The target is a DUF427 domain-containing protein, with the sequence: MPTASWNRAVIAQAADDDIKVVENNVYFPPSAVNQSYLQASSHQTTCPWKGTASYYNVVVDGKVNENAAWYYPQPFDAAKEIAGHVAFWRGIDVQS

The starting binder is a nanobody (VHH), numbered sequentially along its chain: EVQLVESGGGLVQPGGSLRLSCAASGFTNFKLTFIGWVRRAPGKGEELVARIVPLVDYTYYADSVKGRFTISADISKNTAYLQMNSLRVEDTAVYYCARITAGHDGTITFDIWGQGTLVTVSS

In silico complex, binder last:
Amino acid sequence: MPTASWNRAVIAQAADDDIKVVENNVYFPPSAVNQSYLQASSHQTTCPWKGTASYYNVVVDGKVNENAAWYYPQPFDAAKEIAGHVAFWRGIDVQS
Amino acid sequence: EVQLVESGGGLVQPGGSLRLSCAASGFTNFKLTFIGWVRRAPGKGEELVARIVPLVDYTYYADSVKGRFTISADISKNTAYLQMNSLRVEDTAVYYCARITAGHDGTITFDIWGQGTLVTVSS
């Protein structure tokens, strides 16, 4: 069962059929993410074919992992399957 | 499970051409997989030569090969290709096909590698 974990907390968990894999990154549907661990960030980046990514900080027990999650609120057409889905990096342990 | 198998290497004279193939199997989403070619020559480090996201033809080339090499993919065959033209002696290396994860900080990691195919450019 796919999971994203950090600082001993499970940040996201989903069934194999519910995740998406794009560019070898695992994207969790927003319903699979524990929003209490996420803090909005003003950071944004732009991918030429996916669109503009927005970010969250991941916060567990007062520890902050800045910009450790990203998502595409309005992706371009080729990436529409991951709209709103959340992916993790920066030491978040993603098991799939 | 997930495997990459290269072919097409060999001996060629300077100015010549070769086409490398990388057959992928077991990929969850090959059309949106980040796949590329890394080369390693004796006494030199690794160099990411080219990479592609097949469905959208999203490509990158190292400056050392730009204009001479072309990466492409055939989604129906789960296969990536590297067309190498105007080959030079400095292109001599073992060429590996690899699955790539690009970090949002610009870092590149590789988690699945082929066995490599030798390209020798020599007169």
């Amino acid at each position: 069962m796919p999971t994203a974990s950090w600082n001993r907390a499970v940040i996201a968990q989903a069934a194999d059929d519910d995740i998406k894999v794009v560019e070898n990154n695992v994207y969790f549907p927003p319903s699979a993410v524990n929003q209490s661990y996420l803090q909005a960030s003003s950071h944004q980046t732009t991918c030429p074919w996916k669109g503009t990514a927005s970010y969250y900080n991941v916060v567990v027990d007062g520890k902050v992992n800045e910009n450790a999650a990203w998502y595409y609120p309005q992706p371009f057409d080729a990436a529409k399957e991951i709209a709103g889905h959340v992916a993790f990096w920066r030491g978040i342990d993603v098991q799939s | 499970e997930v495997q990459l198998v290269e072919s097409g290497g060999g001996l060629v004279q300077p100015g010549g051409s070769l086409r490398l193939s990388c057959a992928a199997s077991g990929f969850t989403n090959f059309k949106l997989t980040f796949i590329g070619w890394v080369r390693r020559a004796p006494g030199k480090g690794e160099e990411l030569v080219a990479r592609i996201v097949p469905l959208v033809d999203y490509t990158y080339y190292a400056d050392s090969v730009k204009g001479r090499f072309t990466i492409s993919a055939d989604i129906s065959k789960n296969t990536a290709y590297l067309q190498m033209n105007s080959l030079r002696v400095e292109d001599t290396a073992v060429y590996y096909c690899a699955r790539i994860t690009a970090g949002h900080d610009g870092t590149i990691t590789f988690d699945i590698w082929g066995q490599g195919t030798l390209v020798t450019v020599s007169s």

All structures and binding effects described here are computed, not measured.

The first design changes binder threonine 28 to arginine in CDR1, where the threonine rests against target Val21. The predicted outcome is a gain of affinity. Arg28 keeps that contact and reaches target Asp16, forming a salt bridge and a hydrogen bond to its backbone. The long, positively charged side chain probably helps by engaging an acidic group beyond the reach of threonine. This design becomes the baseline, the best so far, on which further changes are built and judged.

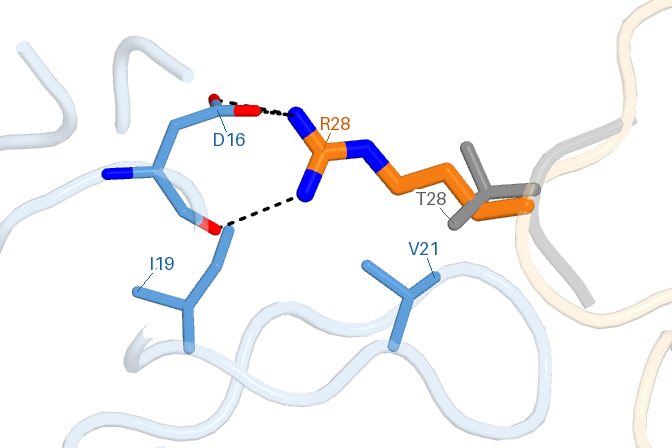
Threonine 28 to arginine, with the old side chain in gray, the new one in orange, and target Asp16, Ile19 and Val21 in blue. In every panel, a dashed line is a polar contact in that particular model; the text follows the consensus of the predictions, so the two can differ.

In CDR3, binder histidine 104 is changed to valine. The histidine lies against target Tyr55, Trp70 and Trp89 and hydrogen-bonds to the first two. Predicted affinity goes up, and Val104 joins the baseline. Valine touches all three rings without those hydrogen bonds. Elsewhere, the backbone of binder Ala102 gains a hydrogen bond to target Asn25, while binder Val53 loses contact with target Glu23. This aromatic cluster appears to suit a nonpolar partner better than a polar one.

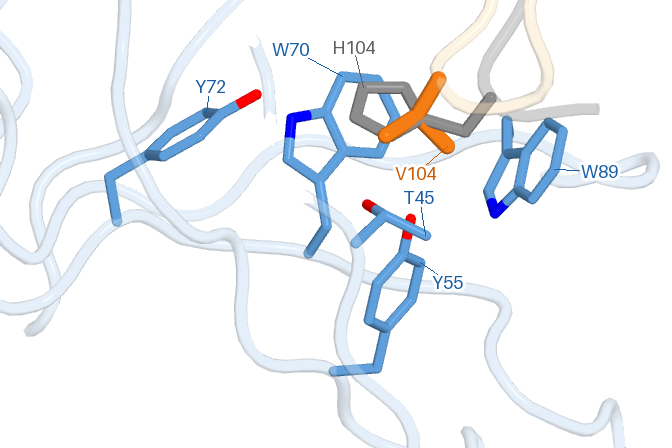
Histidine 104 to valine, with target Thr45, Tyr55, Trp70, Tyr72 and Trp89.

The next design takes binder tyrosine 58 to isoleucine in CDR2. The tyrosine contacts target Pro48 and Trp49. The prediction makes this a losing change for binding, and Tyr58 stays. Isoleucine reaches Trp49 but not Pro48, suggesting that a short, branched side chain cannot cover this target loop as a flat ring does.

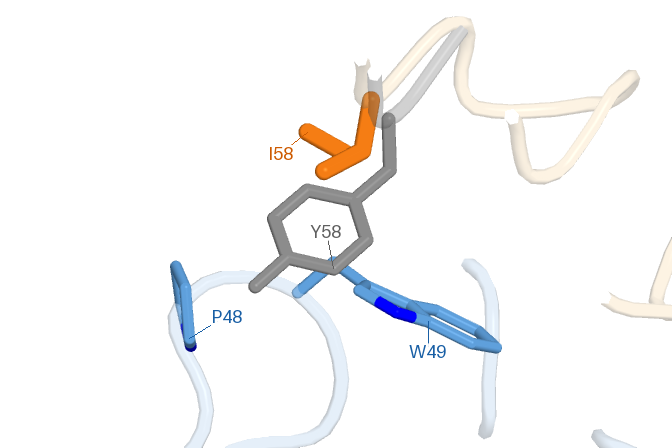
Tyrosine 58 to isoleucine, beside target Pro48 and Trp49.

Binder phenylalanine 34 to leucine alters a CDR1 residue that leans on target Glu23. The variant shows a predicted affinity gain and becomes the baseline. Leu34 only grazes Glu23, but binder Val53 regains its contact with that residue, and binder Asn29 gains a hydrogen bond to target Glu81. The benefit may be indirect, with the smaller side chain letting nearby loops settle against the target.

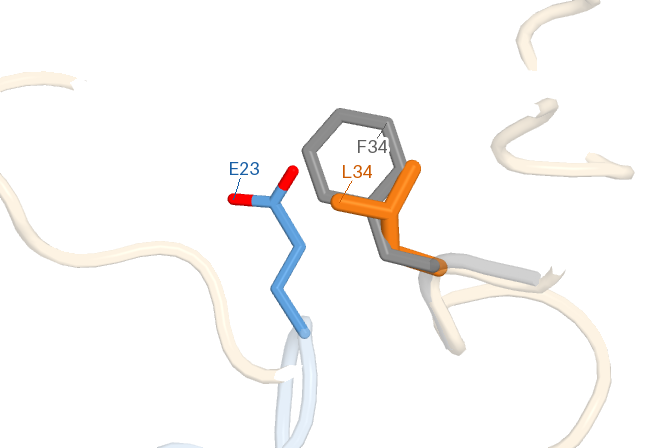
Phenylalanine 34 to leucine, beside target Glu23.

With Arg28, Leu34 and Val104 in the binder, valine 104 is changed to methionine. The valine sits against target Tyr55, Trp70 and Trp89. Essentially no change in affinity is predicted, so valine is kept. Methionine meets the same rings, while binder Ala102 loses its packing against target Glu23 and its backbone hydrogen bond to target Asn25. The cluster seems to accept a longer nonpolar side chain without rewarding the extra length.

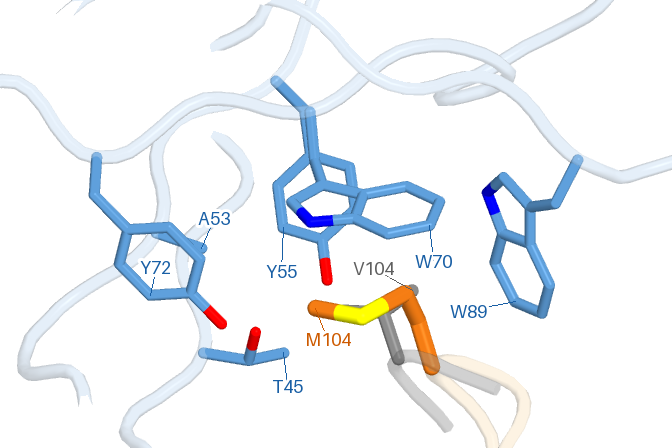
Valine 104 to methionine, with target Thr45, Ala53, Tyr55, Trp70, Tyr72 and Trp89.

Binder tyrosine 58 to phenylalanine removes the hydroxyl from the ring that contacts target Pro48 and Trp49. Computed affinity stays about level, and the baseline retains tyrosine. Phenylalanine preserves both contacts. Set beside the isoleucine design, this suggests that the ring does the useful work and the hydroxyl adds little.

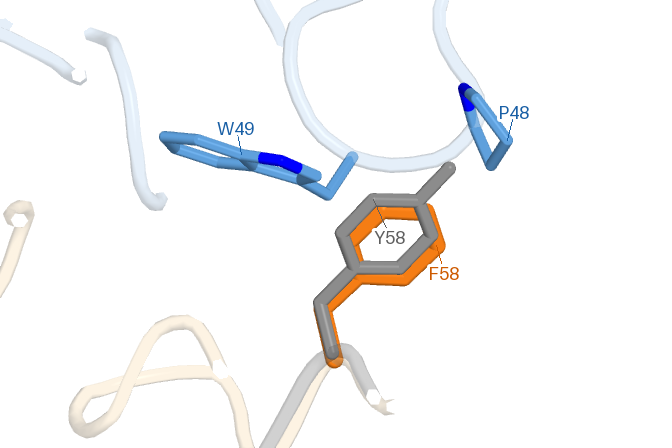
Tyrosine 58 to phenylalanine, beside target Pro48 and Trp49.

In CDR1, binder leucine 32 is changed to phenylalanine. The leucine nestles against target Val22 and Trp49, and its backbone hydrogen-bonds to that of target Glu23. This is a setback for predicted binding, and Leu32 stays. Phenylalanine keeps these interactions and adds contact with target Glu81. However, binder Arg28 loses its hydrogen bond to the target Asp16 backbone and its contact with target Ile19, and binder Asn29 loses its bond to Glu81. The larger ring probably displaces the neighboring part of CDR1.

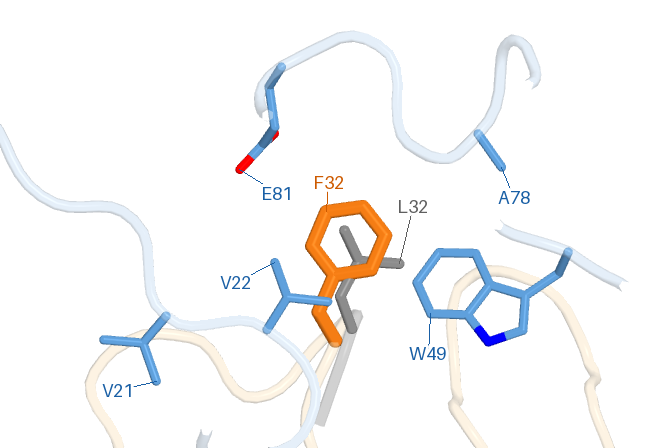
Leucine 32 to phenylalanine, with target Val21, Val22, Trp49, Ala78 and Glu81.

Binder alanine 102 to glutamine lengthens a CDR3 side chain. The alanine fits against target Glu23, and its backbone hydrogen-bonds to the Glu23 backbone and to target Asn25. The variant shows a predicted affinity loss and is set aside. Glutamine retains only the bond to Asn25, plausibly because it is too large to let this part of the loop lie close to Glu23.

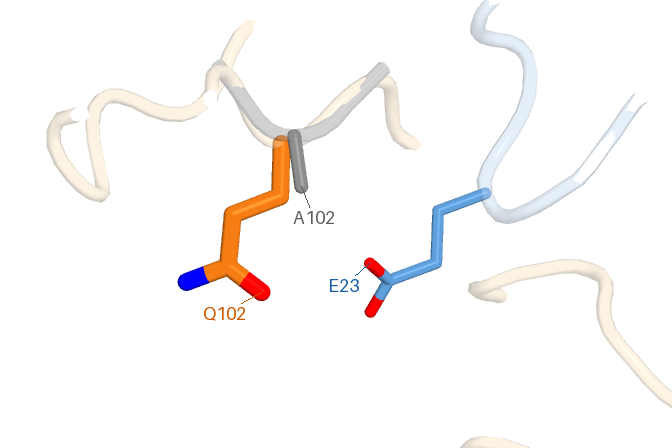
Alanine 102 to glutamine, beside target Glu23.

Binder tyrosine 58 to isoleucine recurs, now on the baseline containing Leu34, where the tyrosine still touches target Pro48 and Trp49. The predicted outcome is a loss of affinity, and the baseline stands. Isoleucine again keeps only the Trp49 contact, supporting the inference that a ring is useful for spanning both residues.

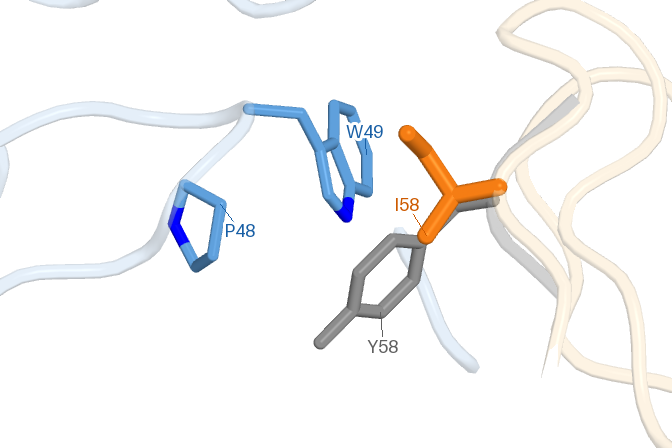
Tyrosine 58 to isoleucine, with target Pro48 and Trp49.

In CDR3, binder aspartate 105 is changed to isoleucine. The aspartate lies against target Trp89. Modelled affinity goes down, so Asp105 is retained. Isoleucine also touches Trp89, and the contacts do not explain the difference. A hydrophobic side chain is not automatically favored simply because its neighbor is a tryptophan.

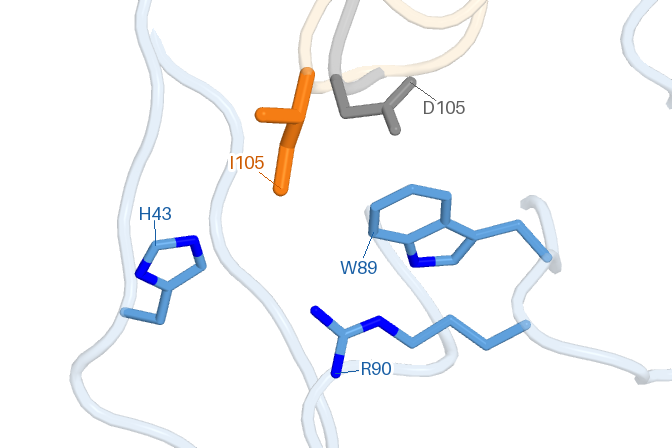
Aspartate 105 to isoleucine, with target His43, Trp89 and Arg90.

Binder valine 53 to tyrosine replaces a CDR2 residue that touches target Glu23 and Trp49. By prediction, this design loses heavily in binding, and it is dropped. The modelling cannot place the binder on the target with confidence, so no new contacts can be assigned. One possibility is that the space occupied by valine cannot hold an aromatic ring.

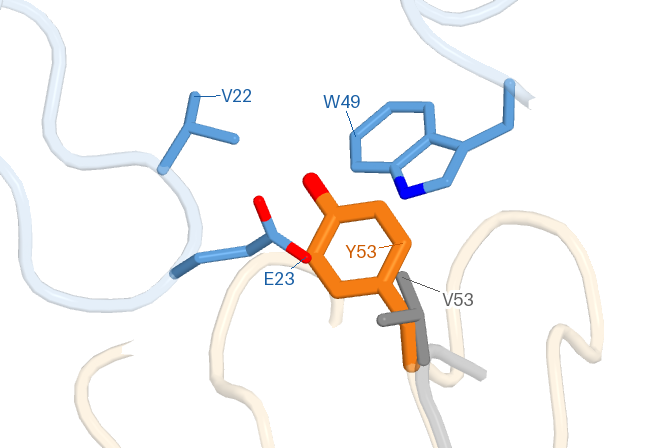
Valine 53 to tyrosine, with target Val22, Glu23 and Trp49.

At the same position, binder valine 53 to lysine puts a positive charge where valine meets target Glu23 and Trp49. The variant shows a large predicted affinity loss, and Val53 stays. Lysine keeps both contacts and forms a salt bridge with Glu23, but binder Tyr58 comes away from target Pro48 and Trp49, and binder Arg28 from target Ile19. The charge pair apparently cannot repay the disturbed packing. Both replacements point to a site that favors a compact side chain.

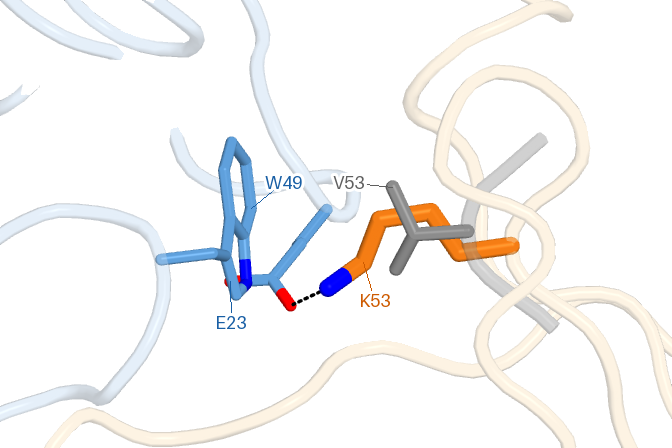
Valine 53 to lysine, beside target Glu23 and Trp49.

In CDR1, binder lysine 31 is changed to tyrosine. The lysine makes only marginal contact with target Glu81. A loss of affinity is predicted, and Lys31 is kept. Tyrosine likewise only brushes Glu81. Binder Asn29 gains contact with target Val21 but loses its hydrogen bond to Glu81, and binder Arg28 leaves target Ile19. These shifts may contribute, as may the removal of a positive charge near the glutamate, since electrostatic attraction does not require close packing.

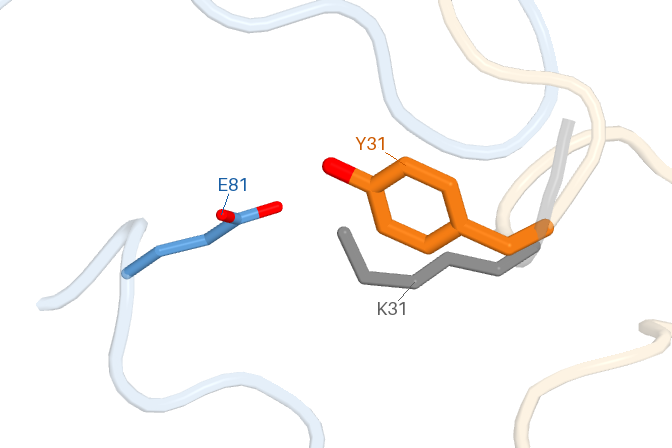
Lysine 31 to tyrosine, near target Glu81.

Binder aspartate 105 to phenylalanine introduces a ring where the aspartate touches target Trp89. Predicted affinity falls, and the baseline is unchanged. Phenylalanine contacts target His43 and Thr45 as well as Trp89, and binder Leu34 now rests against target Glu23. The added contacts do not account for the result. As with isoleucine, the cost may lie in losing the charge or polarity of aspartate.

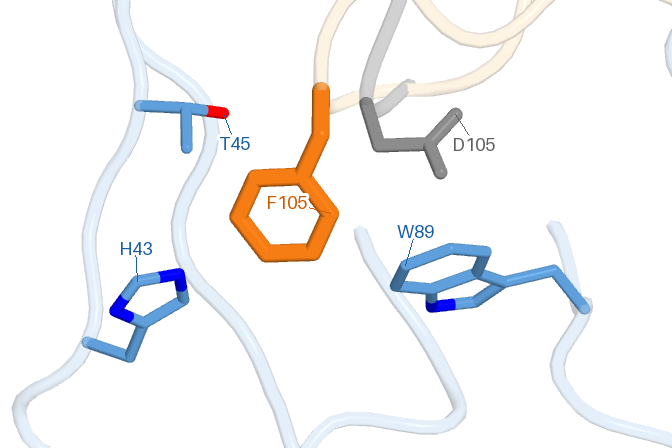
Aspartate 105 to phenylalanine, with target His43, Thr45 and Trp89.

Another design takes binder asparagine 29 to tyrosine in CDR1. The asparagine hydrogen-bonds to target Glu81 and to the backbone of target Val21. The change counts against predicted binding and is not carried forward. Tyrosine trades both bonds for one to the target Ile19 backbone and for packing against Val21, while binder Arg28 loses contact with Ile19. On this baseline, the two bonds of the small amide seem to be worth more than what the ring supplies.

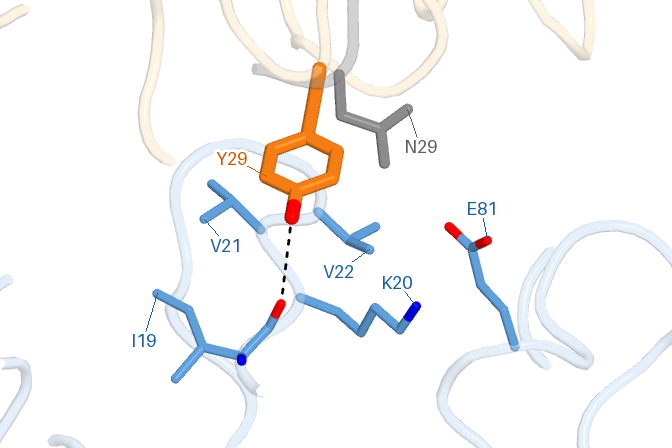
Asparagine 29 to tyrosine, with target Ile19, Lys20, Val21, Val22 and Glu81.

Binder alanine 102 to serine adds a hydroxyl to the residue that touches target Glu23 and makes backbone hydrogen bonds with it and with target Asn25. The variant is near parity in predicted affinity, and alanine stays. Serine keeps the Glu23 packing and the Asn25 bond but loses the backbone bond to Glu23. Because glutamine also loses that bond, small size and close packing are the likelier reasons that serine is tolerated.

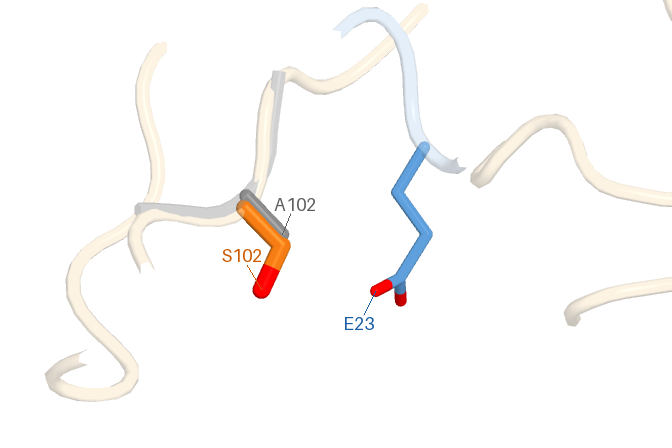
Alanine 102 to serine, beside target Glu23.

Binder valine 104 to proline alters the CDR3 residue facing target Tyr55, Trp70 and Trp89. The predicted outcome is a gain of affinity, and Pro104 enters the baseline. Proline keeps all three contacts and adds a hydrogen bond from its backbone to target Thr45. Its compact nonpolar ring is well suited to aromatic faces, and its restricted backbone may hold the loop in a shape that presents the carbonyl to Thr45.

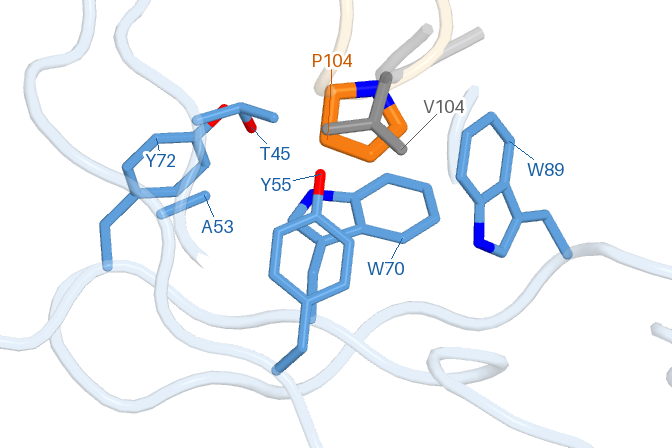
Valine 104 to proline, with target Thr45, Ala53, Tyr55, Trp70, Tyr72 and Trp89.

Next to the new proline, binder aspartate 105 is changed to alanine. The aspartate still contacts target Trp89. Computed affinity drops, and Asp105 remains. Alanine makes only glancing contact with target Thr45, Tyr55 and Trp89. Nonpolar replacements of three different sizes all fare worse, which suggests that the carboxylate matters, although no hydrogen bond or salt bridge to the target shows why.

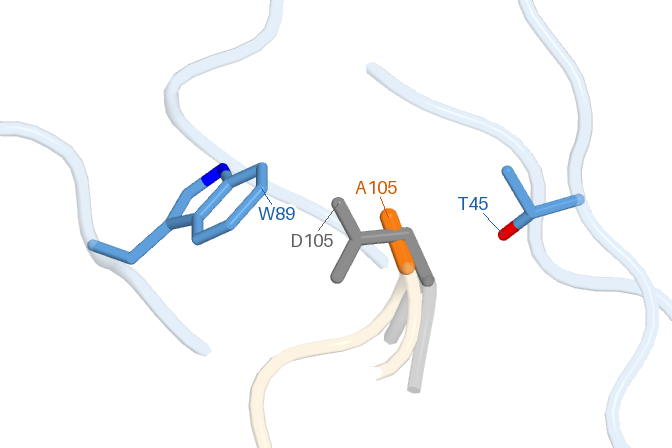
Aspartate 105 to alanine, with target Thr45 and Trp89.

Binder asparagine 29 to tyrosine is repeated on the Pro104 baseline, where the asparagine hydrogen-bonds only to the backbone of target Val21. The change is roughly neutral for predicted binding, and Asn29 is kept. Tyrosine lies against Val21, while binder Arg28 loses its own contact with that residue. Asparagine has no bond to target Glu81 to give up here, which may explain why the same change is costly only on the earlier baseline.

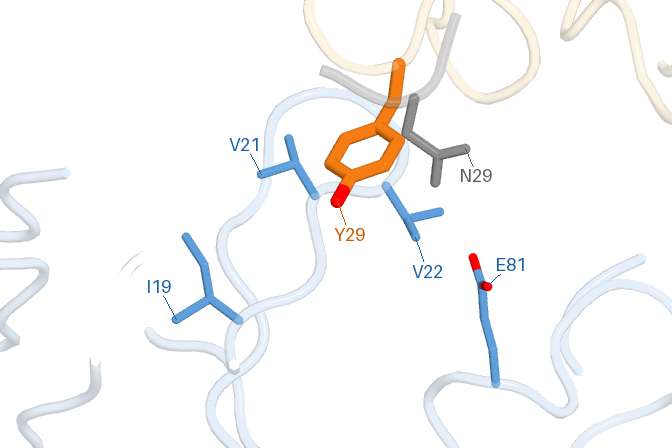
Asparagine 29 to tyrosine, with target Ile19, Val21, Val22 and Glu81.

The best design overall differs from the start by three changes: threonine 28 to arginine, phenylalanine 34 to leucine, and histidine 104 to proline, reached by way of valine. Its predicted binding is far better than that of the starting nanobody, and its interface is modelled with confidence.

Its sequence is: EVQLVESGGGLVQPGGSLRLSCAASGFRNFKLTLIGWVRRAPGKGEELVARIVPLVDYTYYADSVKGRFTISADISKNTAYLQMNSLRVEDTAVYYCARITAGPDGTITFDIWGQGTLVTVSS

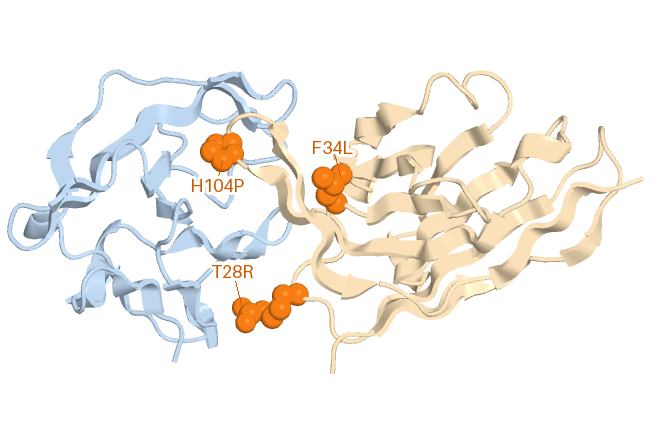
The whole final complex, with the target in pale blue, the binder in pale orange, and the side chains that differ from the start as orange spheres.

For this target, the predictions favor a binder that engages with all three loops. In CDR1, they favor arginine at position 28, pairing with target Asp16 and lying along Ile19 and Val21. Leucine is preferred to phenylalanine both at binder position 32, against target Val22 and Trp49, and at position 34. Binder Asn29 bonds to the target Val21 backbone, and lysine is preferred to tyrosine at binder position 31, near target Glu81. In CDR2, a compact valine at position 53 and an aromatic ring at position 58 join binder Val56 around target Trp49, with the ring also covering Pro48.

In CDR3, the predictions favor a small residue at position 102, aspartate at 105, and a nonpolar residue at 104, where proline is the best of those tried against target Tyr55, Trp70 and Trp89. Binder Arg99, Thr101 and Asp111 all hydrogen-bond to target Asn24, although no design tests their contribution. The changes to avoid in the binder are added bulk at positions 32, 102 and especially 53, loss of the ring at 58, and nonpolar replacements at 105. A new contact, even a salt bridge, tends not to improve predicted binding when it comes at the expense of the surrounding fit.